Minibinder design against a bacterial DUF3237 domain-containing protein

Target, a DUF3237 domain-containing protein: MRDGIYRLRFQSPLGWGTGVLHIQGGRVWGGDGGFYYTGTQGHEGNRVTLEVRTYRHSQGRGLQTIFGQDEVHVRLIGTPDGDRIMCEGTADEVPGAQFIVELTWLTD

Starting minibinder: MSAYERFVRKNAKQILDAYEDFVREGGSRYSLAEISRKNRLGLEDLFDLYIEARERGLSVEDFWRKLKDDAEAVLAE

In silico complex, binder last:
């Protein structure tokens, strides 16, 4: 997965939203209007993986609106296609929930 | 021709099947990825159309109903 800054767009049956990630050397930082995120980026074969924890920093909605709860441990997996990666995701705290995260590389 | 119009014309039959899946599961259980995979719809295109519709204020139900109606219109041509 290419290092850099990514646009994040996420969707579940509950809603949708946007954010930003910075990925550098297998580490992940990011945030939106309500939460910041930290985690790691890896690989599973030709697919990329992200494991991210989220933390509330403000009263805004942000990523957590798609789960119906605050502070979750997110796992993503997806296959790169150019600058775009369509990932499927789960949250440890919400068993059975599935959602989509689009990552779009913006800049290094 | 718009990206929406191309998507509907290419996938009209699959869209009707996807709509039935959406309705059967009550909407809240299926992710776009599952619907896309089951009905052979391109996930990137479906996601883009979903986000555009939601940004314009369409509900999830209206998004799927509009797709269904437009697909039916294409198949009736």
């Amino acid at each position: 997965m290419r290092d850099g800054i990514y646009r994040l767009r996420f969707q579940s049956p509950l809603g949708w939203g946007t954010g930003v990630l910075h990925i550098q050397g297998g580490r992940v930082w990011g945030g939106d209007g309500g939460f910041y995120y930290t985690g790691t980026q890896g690989h599973e074969g030709n697919r990329v993986t992200l494991e991210v924890r989220t933390y509330r920093h403000s009263q805004g909605r942000g990523l957590q609106t798609i789960f119906g709860q605050d502070e979750v441990h997110v796992r993503l997996i997806g296959t790169p296609d150019g600058d775009r990666i369509m990932c499927e995701g789960t949250a440890d705290e919400v068993p059975g929930a599935q959602f989509i995260v689009e990552l779009t590389w913006l800049t290094d | 021709m718009s990206a929406y119009e191309r998507f509907v014309r290419k996938n009209a039959k699959q869209i009707l099947d996807a709509y039935e899946d959406f309705v059967r599961e009550g909407g809240s259980r299926y992710s776009l990825a599952e619907i896309s995979r089951k009905n052979r719809l391109g996930l990137e295109d479906l996601f883009d159309l979903y986000i555009e519709a939601r940004e314009r204020g369409l509900s999830v139900e209206d998004f799927w109903r509009k797709l269904k109606d437009d697909a039916e219109a294409v198949l009736a041509e």

All structures and effects described here are computed predictions, not measurements, and real binding may differ.

Variant 1. Y50Q, in the binder's third helix, is predicted to be advantageous. Tyr50 only rests against the target's Gln11, whereas Gln50 also hydrogen-bonds to it. The binder's Arg54 and Phe47 backbone gain hydrogen bonds to Gln11 too, and Ile51 settles against it, though Ala33 loses the target's Ile100. The slimmer amide probably lets this polar network form. This variant becomes the current lead.

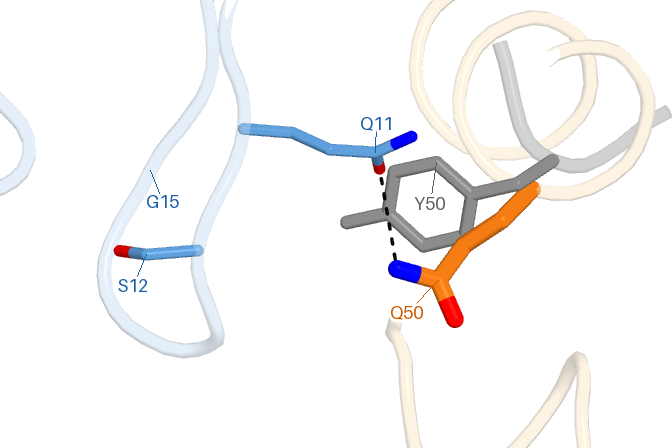
Y50Q near target Gln11, Ser12 and Gly15, with the old side chain gray, the new one orange and target residues blue. Each close-up shows one of several predicted models, with close polar atoms joined by dashes; the description keeps to bonds found in a majority of the models.

Variant 2. I51F, next along the helix, is expected to help. Ile51 touches the target's Arg9, Gln11 and Trp16. Phe51 keeps these contacts and extends to Gly17 and Thr18. Glycine leaves the strand surface open, which likely suits a broad, flat ring. The change is carried forward.

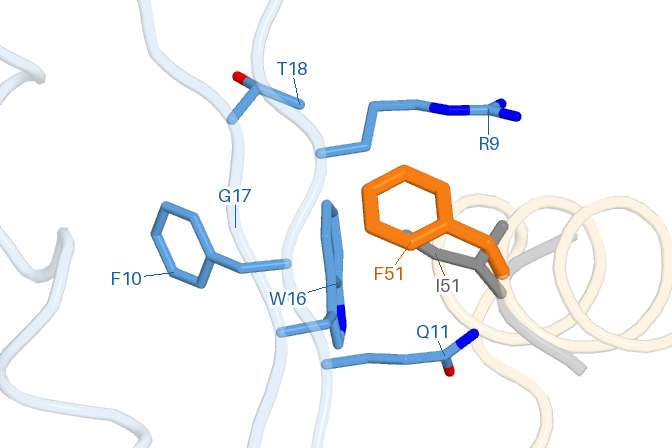
I51F with target Arg9, Gln11, Trp16, Gly17 and Thr18.

Variant 3. Together, S28W, A33T, D48W and F51Q are predicted to be severely damaging. The binder can no longer be placed reliably, so its new contacts are unknown. In the current lead, Asp48 forms salt bridges with the target's Arg9 and Arg84, and Phe51 covers the patch around Trp16. Losing either could matter, but no single change can be blamed.

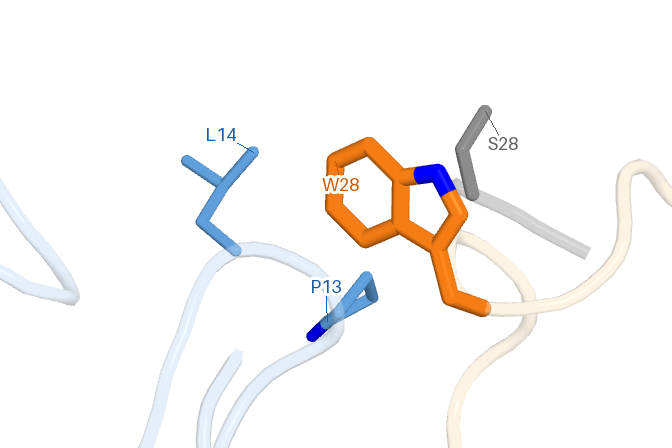
S28W, overlaid on the earlier design's pose, near target Pro13 and Leu14.

Variant 4. S28L is predicted to be tolerated, with no gain. Ser28, in a binder loop, only grazes the target's Pro13, and Leu28 makes no lasting contact. The added hydrophobic bulk apparently finds nothing to cover, and Ser28 stays.

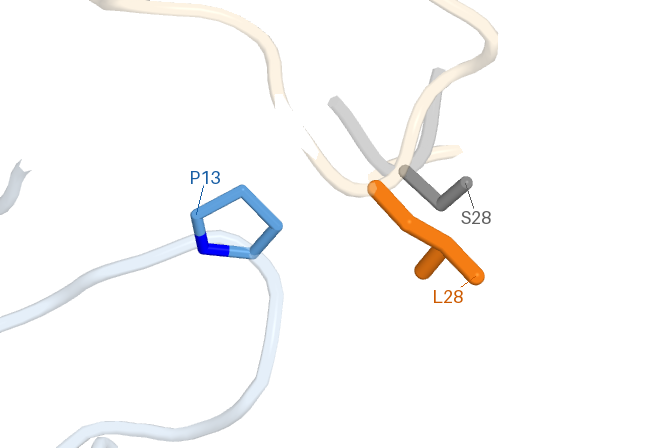
S28L near target Pro13.

Variant 5. Combining Q50K, F51Y, E52D and E55K is expected to hurt badly, and no dependable binding mode emerges. All lie in the third helix, where Gln50 had hydrogen-bonded to the target's Gln11, and Phe51 and Glu55 had touched its Trp16. The new lysines might be unwelcome on a target face bearing arginines, but the effects cannot be separated.

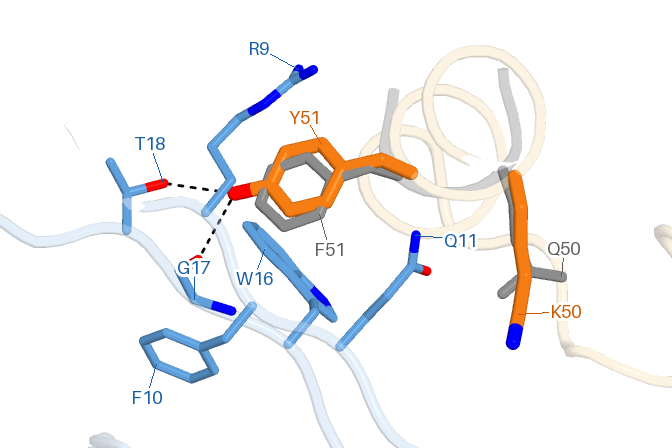
F51Y and Q50K with target Arg9, Gln11, Trp16 and Thr18.

Variant 6. For A33W, F51D, E52W and R54L together, the prediction is heavy damage. The binder's position becomes uncertain. Tryptophan replaces a small residue lying against the target's Glu88, the Phe51 ring is gone, and leucine cannot make Arg54's hydrogen bonds to target Gln11 and the Ser12 and Gly15 backbone. Any of these could contribute.

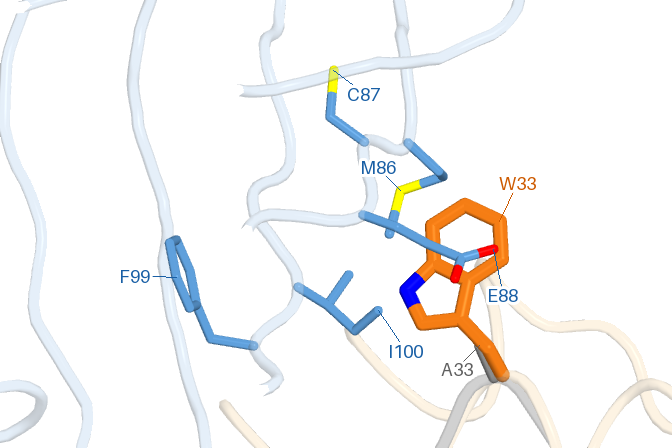
A33W, overlaid on the earlier design's pose, near target Met86, Glu88 and Ile100.

Variant 7. The set R29I, F47Y, Q50N and R54Q is expected to hurt greatly, leaving no trustworthy model of the complex. Binder Arg29 only skims the target's Pro13, but positions 47, 50 and 54 all hydrogen-bond to its Gln11 in the current lead. Shortening the side chains at 50 and 54 may break that network, though this is not tested separately.

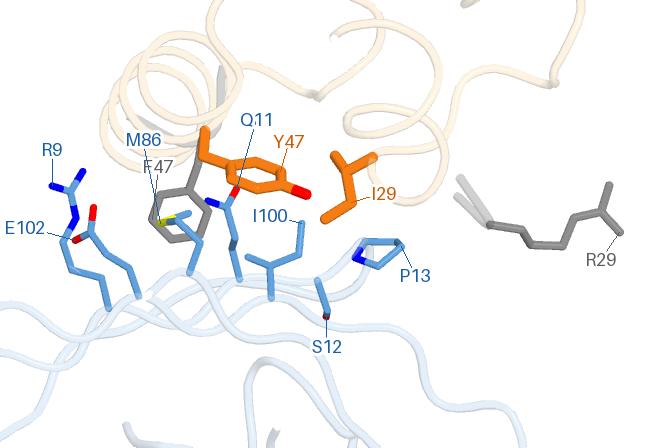
F47Y and R29I with target Arg9, Gln11, Pro13, Met86 and Ile100.

Variant 8. E55Q is predicted to be neutral. Glutamate and glutamine both lie against the target's Trp16, suggesting that this third-helix contact does not depend on charge. The current lead keeps Glu55.

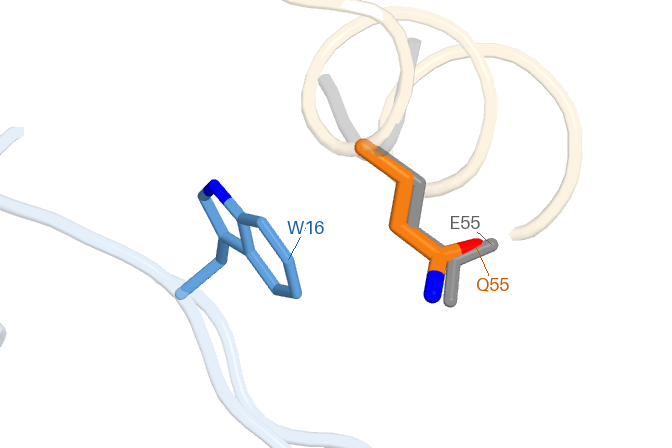
E55Q beside target Trp16.

Variant 9. Y30W should be tolerated, with the prediction essentially unchanged. Tyr30, in a binder loop, leans on the target's Pro13, and Trp30 also reaches Ser12. The extra contact brings no evident benefit, so the change is not kept.

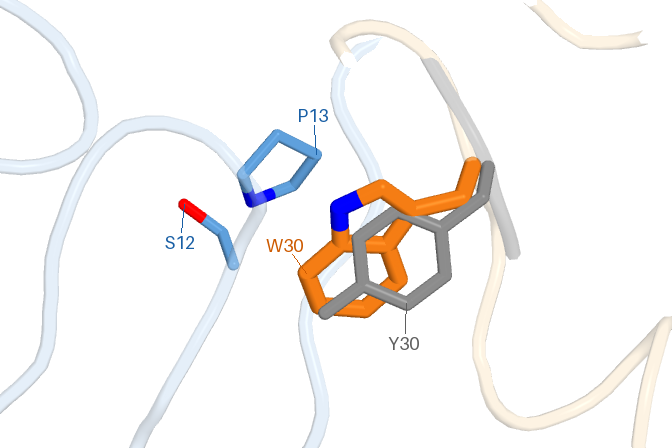
Y30W beside target Ser12 and Pro13.

Variant 10. F51H is predicted to be damaging. His51 still touches the target's Arg9, Gln11 and Trp16 and hydrogen-bonds to the Gly17 backbone, while binder Phe47 gains contact with target Phe10. However, the packing against Gly17 and Thr18 is lost. A hydrogen bond seems a poor trade for the larger nonpolar ring, and Phe51 stays.

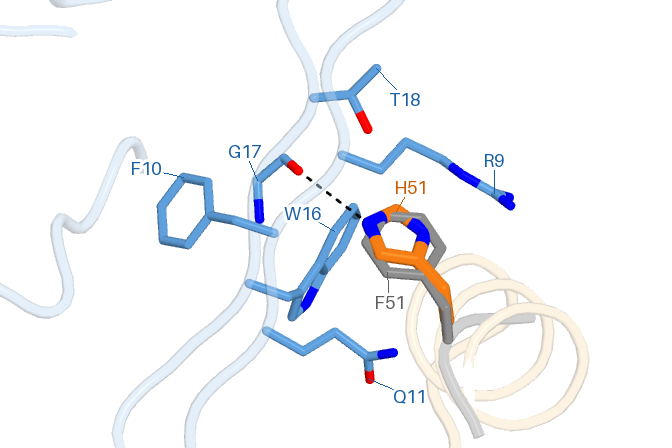
F51H with target Arg9, Gln11, Trp16, Gly17 and Thr18.

Variant 11. As a group, G27P, E34R, E44S and S59T are predicted to be advantageous. Glu44, in the third helix, lies against the target's Arg84 and Met86 but also near its negatively charged Asp81. Ser44 loosens the contact and removes the charge conflict. Before and after, binder position 27 only brushes target Pro13, position 34 only brushes Gln98, and position 59 has no stable contact. Relieved repulsion is plausible, as is a loop stiffened by proline, but neither is isolated. All four changes enter the current lead.

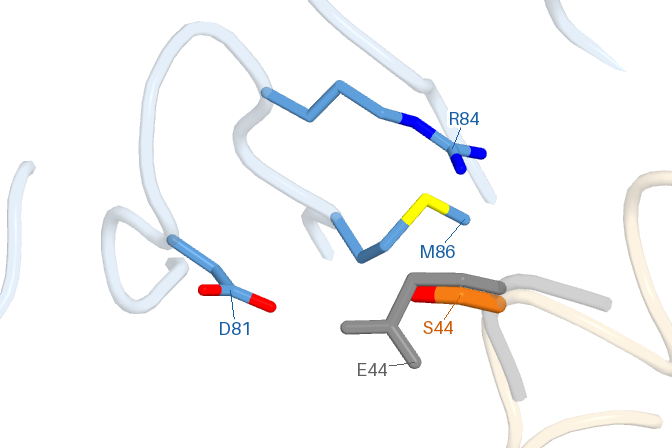
E44S near target Asp81, Arg84 and Met86.

Variant 12. F47L is expected to hurt severely. From the third helix, Phe47 spans the target's Arg9, Gln11, Met86, Ile100 and Glu102. Leu47 loses Arg9, Glu102 and the backbone hydrogen bond to Gln11. Binder Ser31, Ala33 and Arg54 also lose interactions with target Gln98, Glu88 and Gly15, respectively. These wider losses suggest that the ring seats the whole binder, and Phe47 is retained.

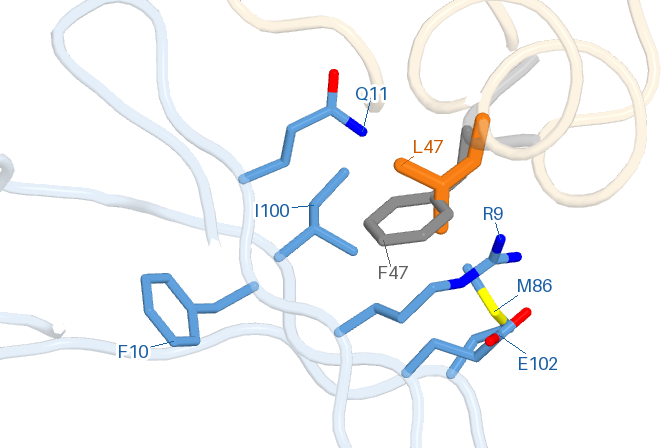
F47L with target Arg9, Gln11, Met86, Ile100 and Glu102.

Variant 13. With R54H, the predicted effect is damaging. His54 still hydrogen-bonds to the target's Gln11 and touches Trp16, and binder Leu43 gains contact with target Met86. But Arg54's hydrogen bond to the Ser12 backbone and its contact with Gly15 disappear. Histidine is probably too short to reach them, so Arg54 stays.

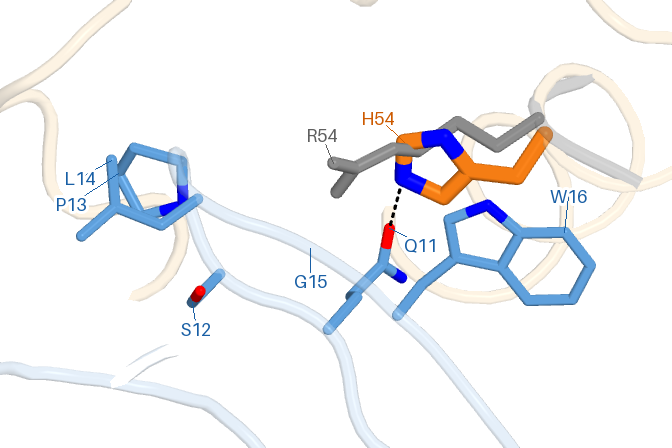
R54H with target Gln11, Ser12, Gly15 and Trp16.

Variant 14. F51V is expected to hurt. Val51 keeps the target's Gln11 and Trp16 but gives up Arg9, Gly17 and Thr18, and a new contact between binder Ser44 and target Met86 does not compensate. Nonpolar character without the ring's reach appears insufficient, and the change is dropped.

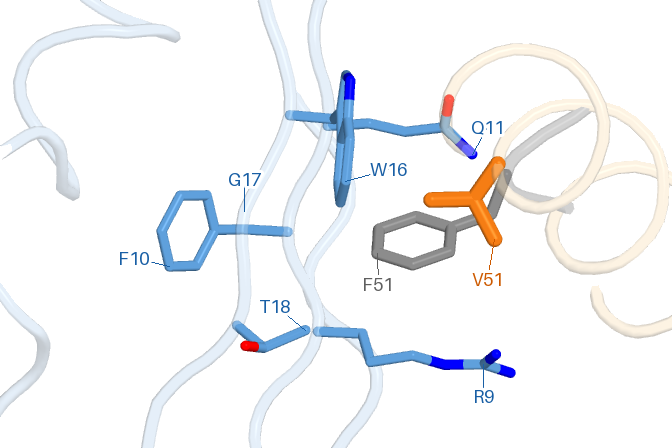
F51V with target Arg9, Gln11, Trp16, Gly17 and Thr18.

Variant 15. E55Q, now made on the updated lead, is again predicted to be tolerated without benefit. Either side chain rests against the target's Trp16, and Glu55 remains.

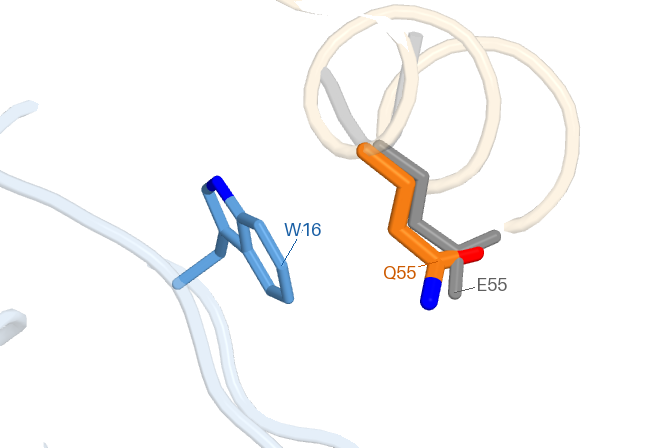
E55Q next to target Trp16.

Variant 16. F51D on its own is predicted to be strongly damaging. Asp51 forms a salt bridge with the target's Arg9 but loses all of the ring's packing. Binder Gln50 no longer nestles against Gln11, and Arg54 loses its hydrogen bonds to Gln11 and Ser12. New contacts from binder Leu32 and Leu43 to target Ile100, and from Ser44 to Met86, do not make up for this. The ring likely supports the neighboring polar network, and Phe51 is kept.

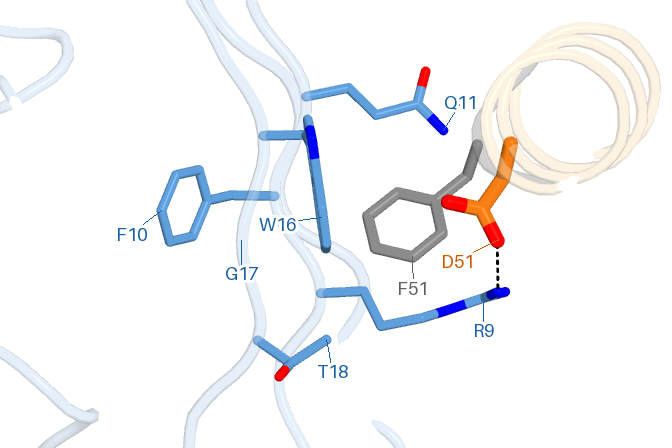
F51D with target Arg9, Gln11, Trp16, Gly17 and Thr18.

Variant 17. S28K is expected to make no appreciable difference. Like serine, lysine only grazes the target's Pro13 and Leu14, consistent with a peripheral loop position. The change is not adopted.

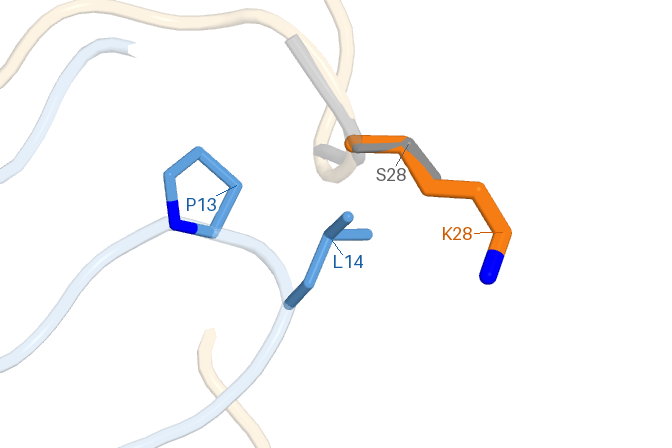
S28K near target Pro13 and Leu14.

The best design overall is variant 11, carrying G27P, E34R, E44S, Y50Q, I51F and S59T. It is predicted to be far better than the start, with a confidently modelled interface.

Final sequence: MSAYERFVRKNAKQILDAYEDFVREGPSRYSLARISRKNRLGLSDLFDLQFEARERGLTVEDFWRKLKDDAEAVLAE

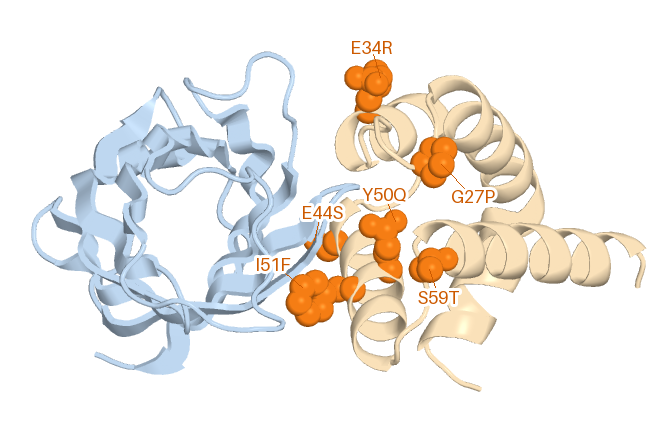
The final complex, with the target pale blue, the binder pale orange and side chains that differ from the start as orange spheres.

The predictions favor a binder that lays its third helix across the target's strands with two phenylalanines. Phe47 reaches from target Arg9 and Gln11 to Met86, Ile100 and Glu102, and Phe51 covers the surface from Arg9 to Trp16, Gly17 and Thr18. They also favor hydrogen-bond partners around the target's Gln11: glutamine at binder position 50, the backbone at 47, and a long arginine at 54 that also reaches the Ser12 backbone.

Around this core, the model keeps salt bridges from binder Asp48 to target Arg9 and Arg84 and from binder Arg37 to target Glu88, plus a hydrogen bond from binder Ser31 to target Gln98. None of these binder residues is changed alone. Avoiding a negative charge at binder position 44, near target Asp81, may help, while positions 28, 30 and 55 accept the single changes tried without gain. The predictions argue against leucine at 47, histidine at 54, and smaller or charged side chains at 51, even when they offer a new hydrogen bond or salt bridge.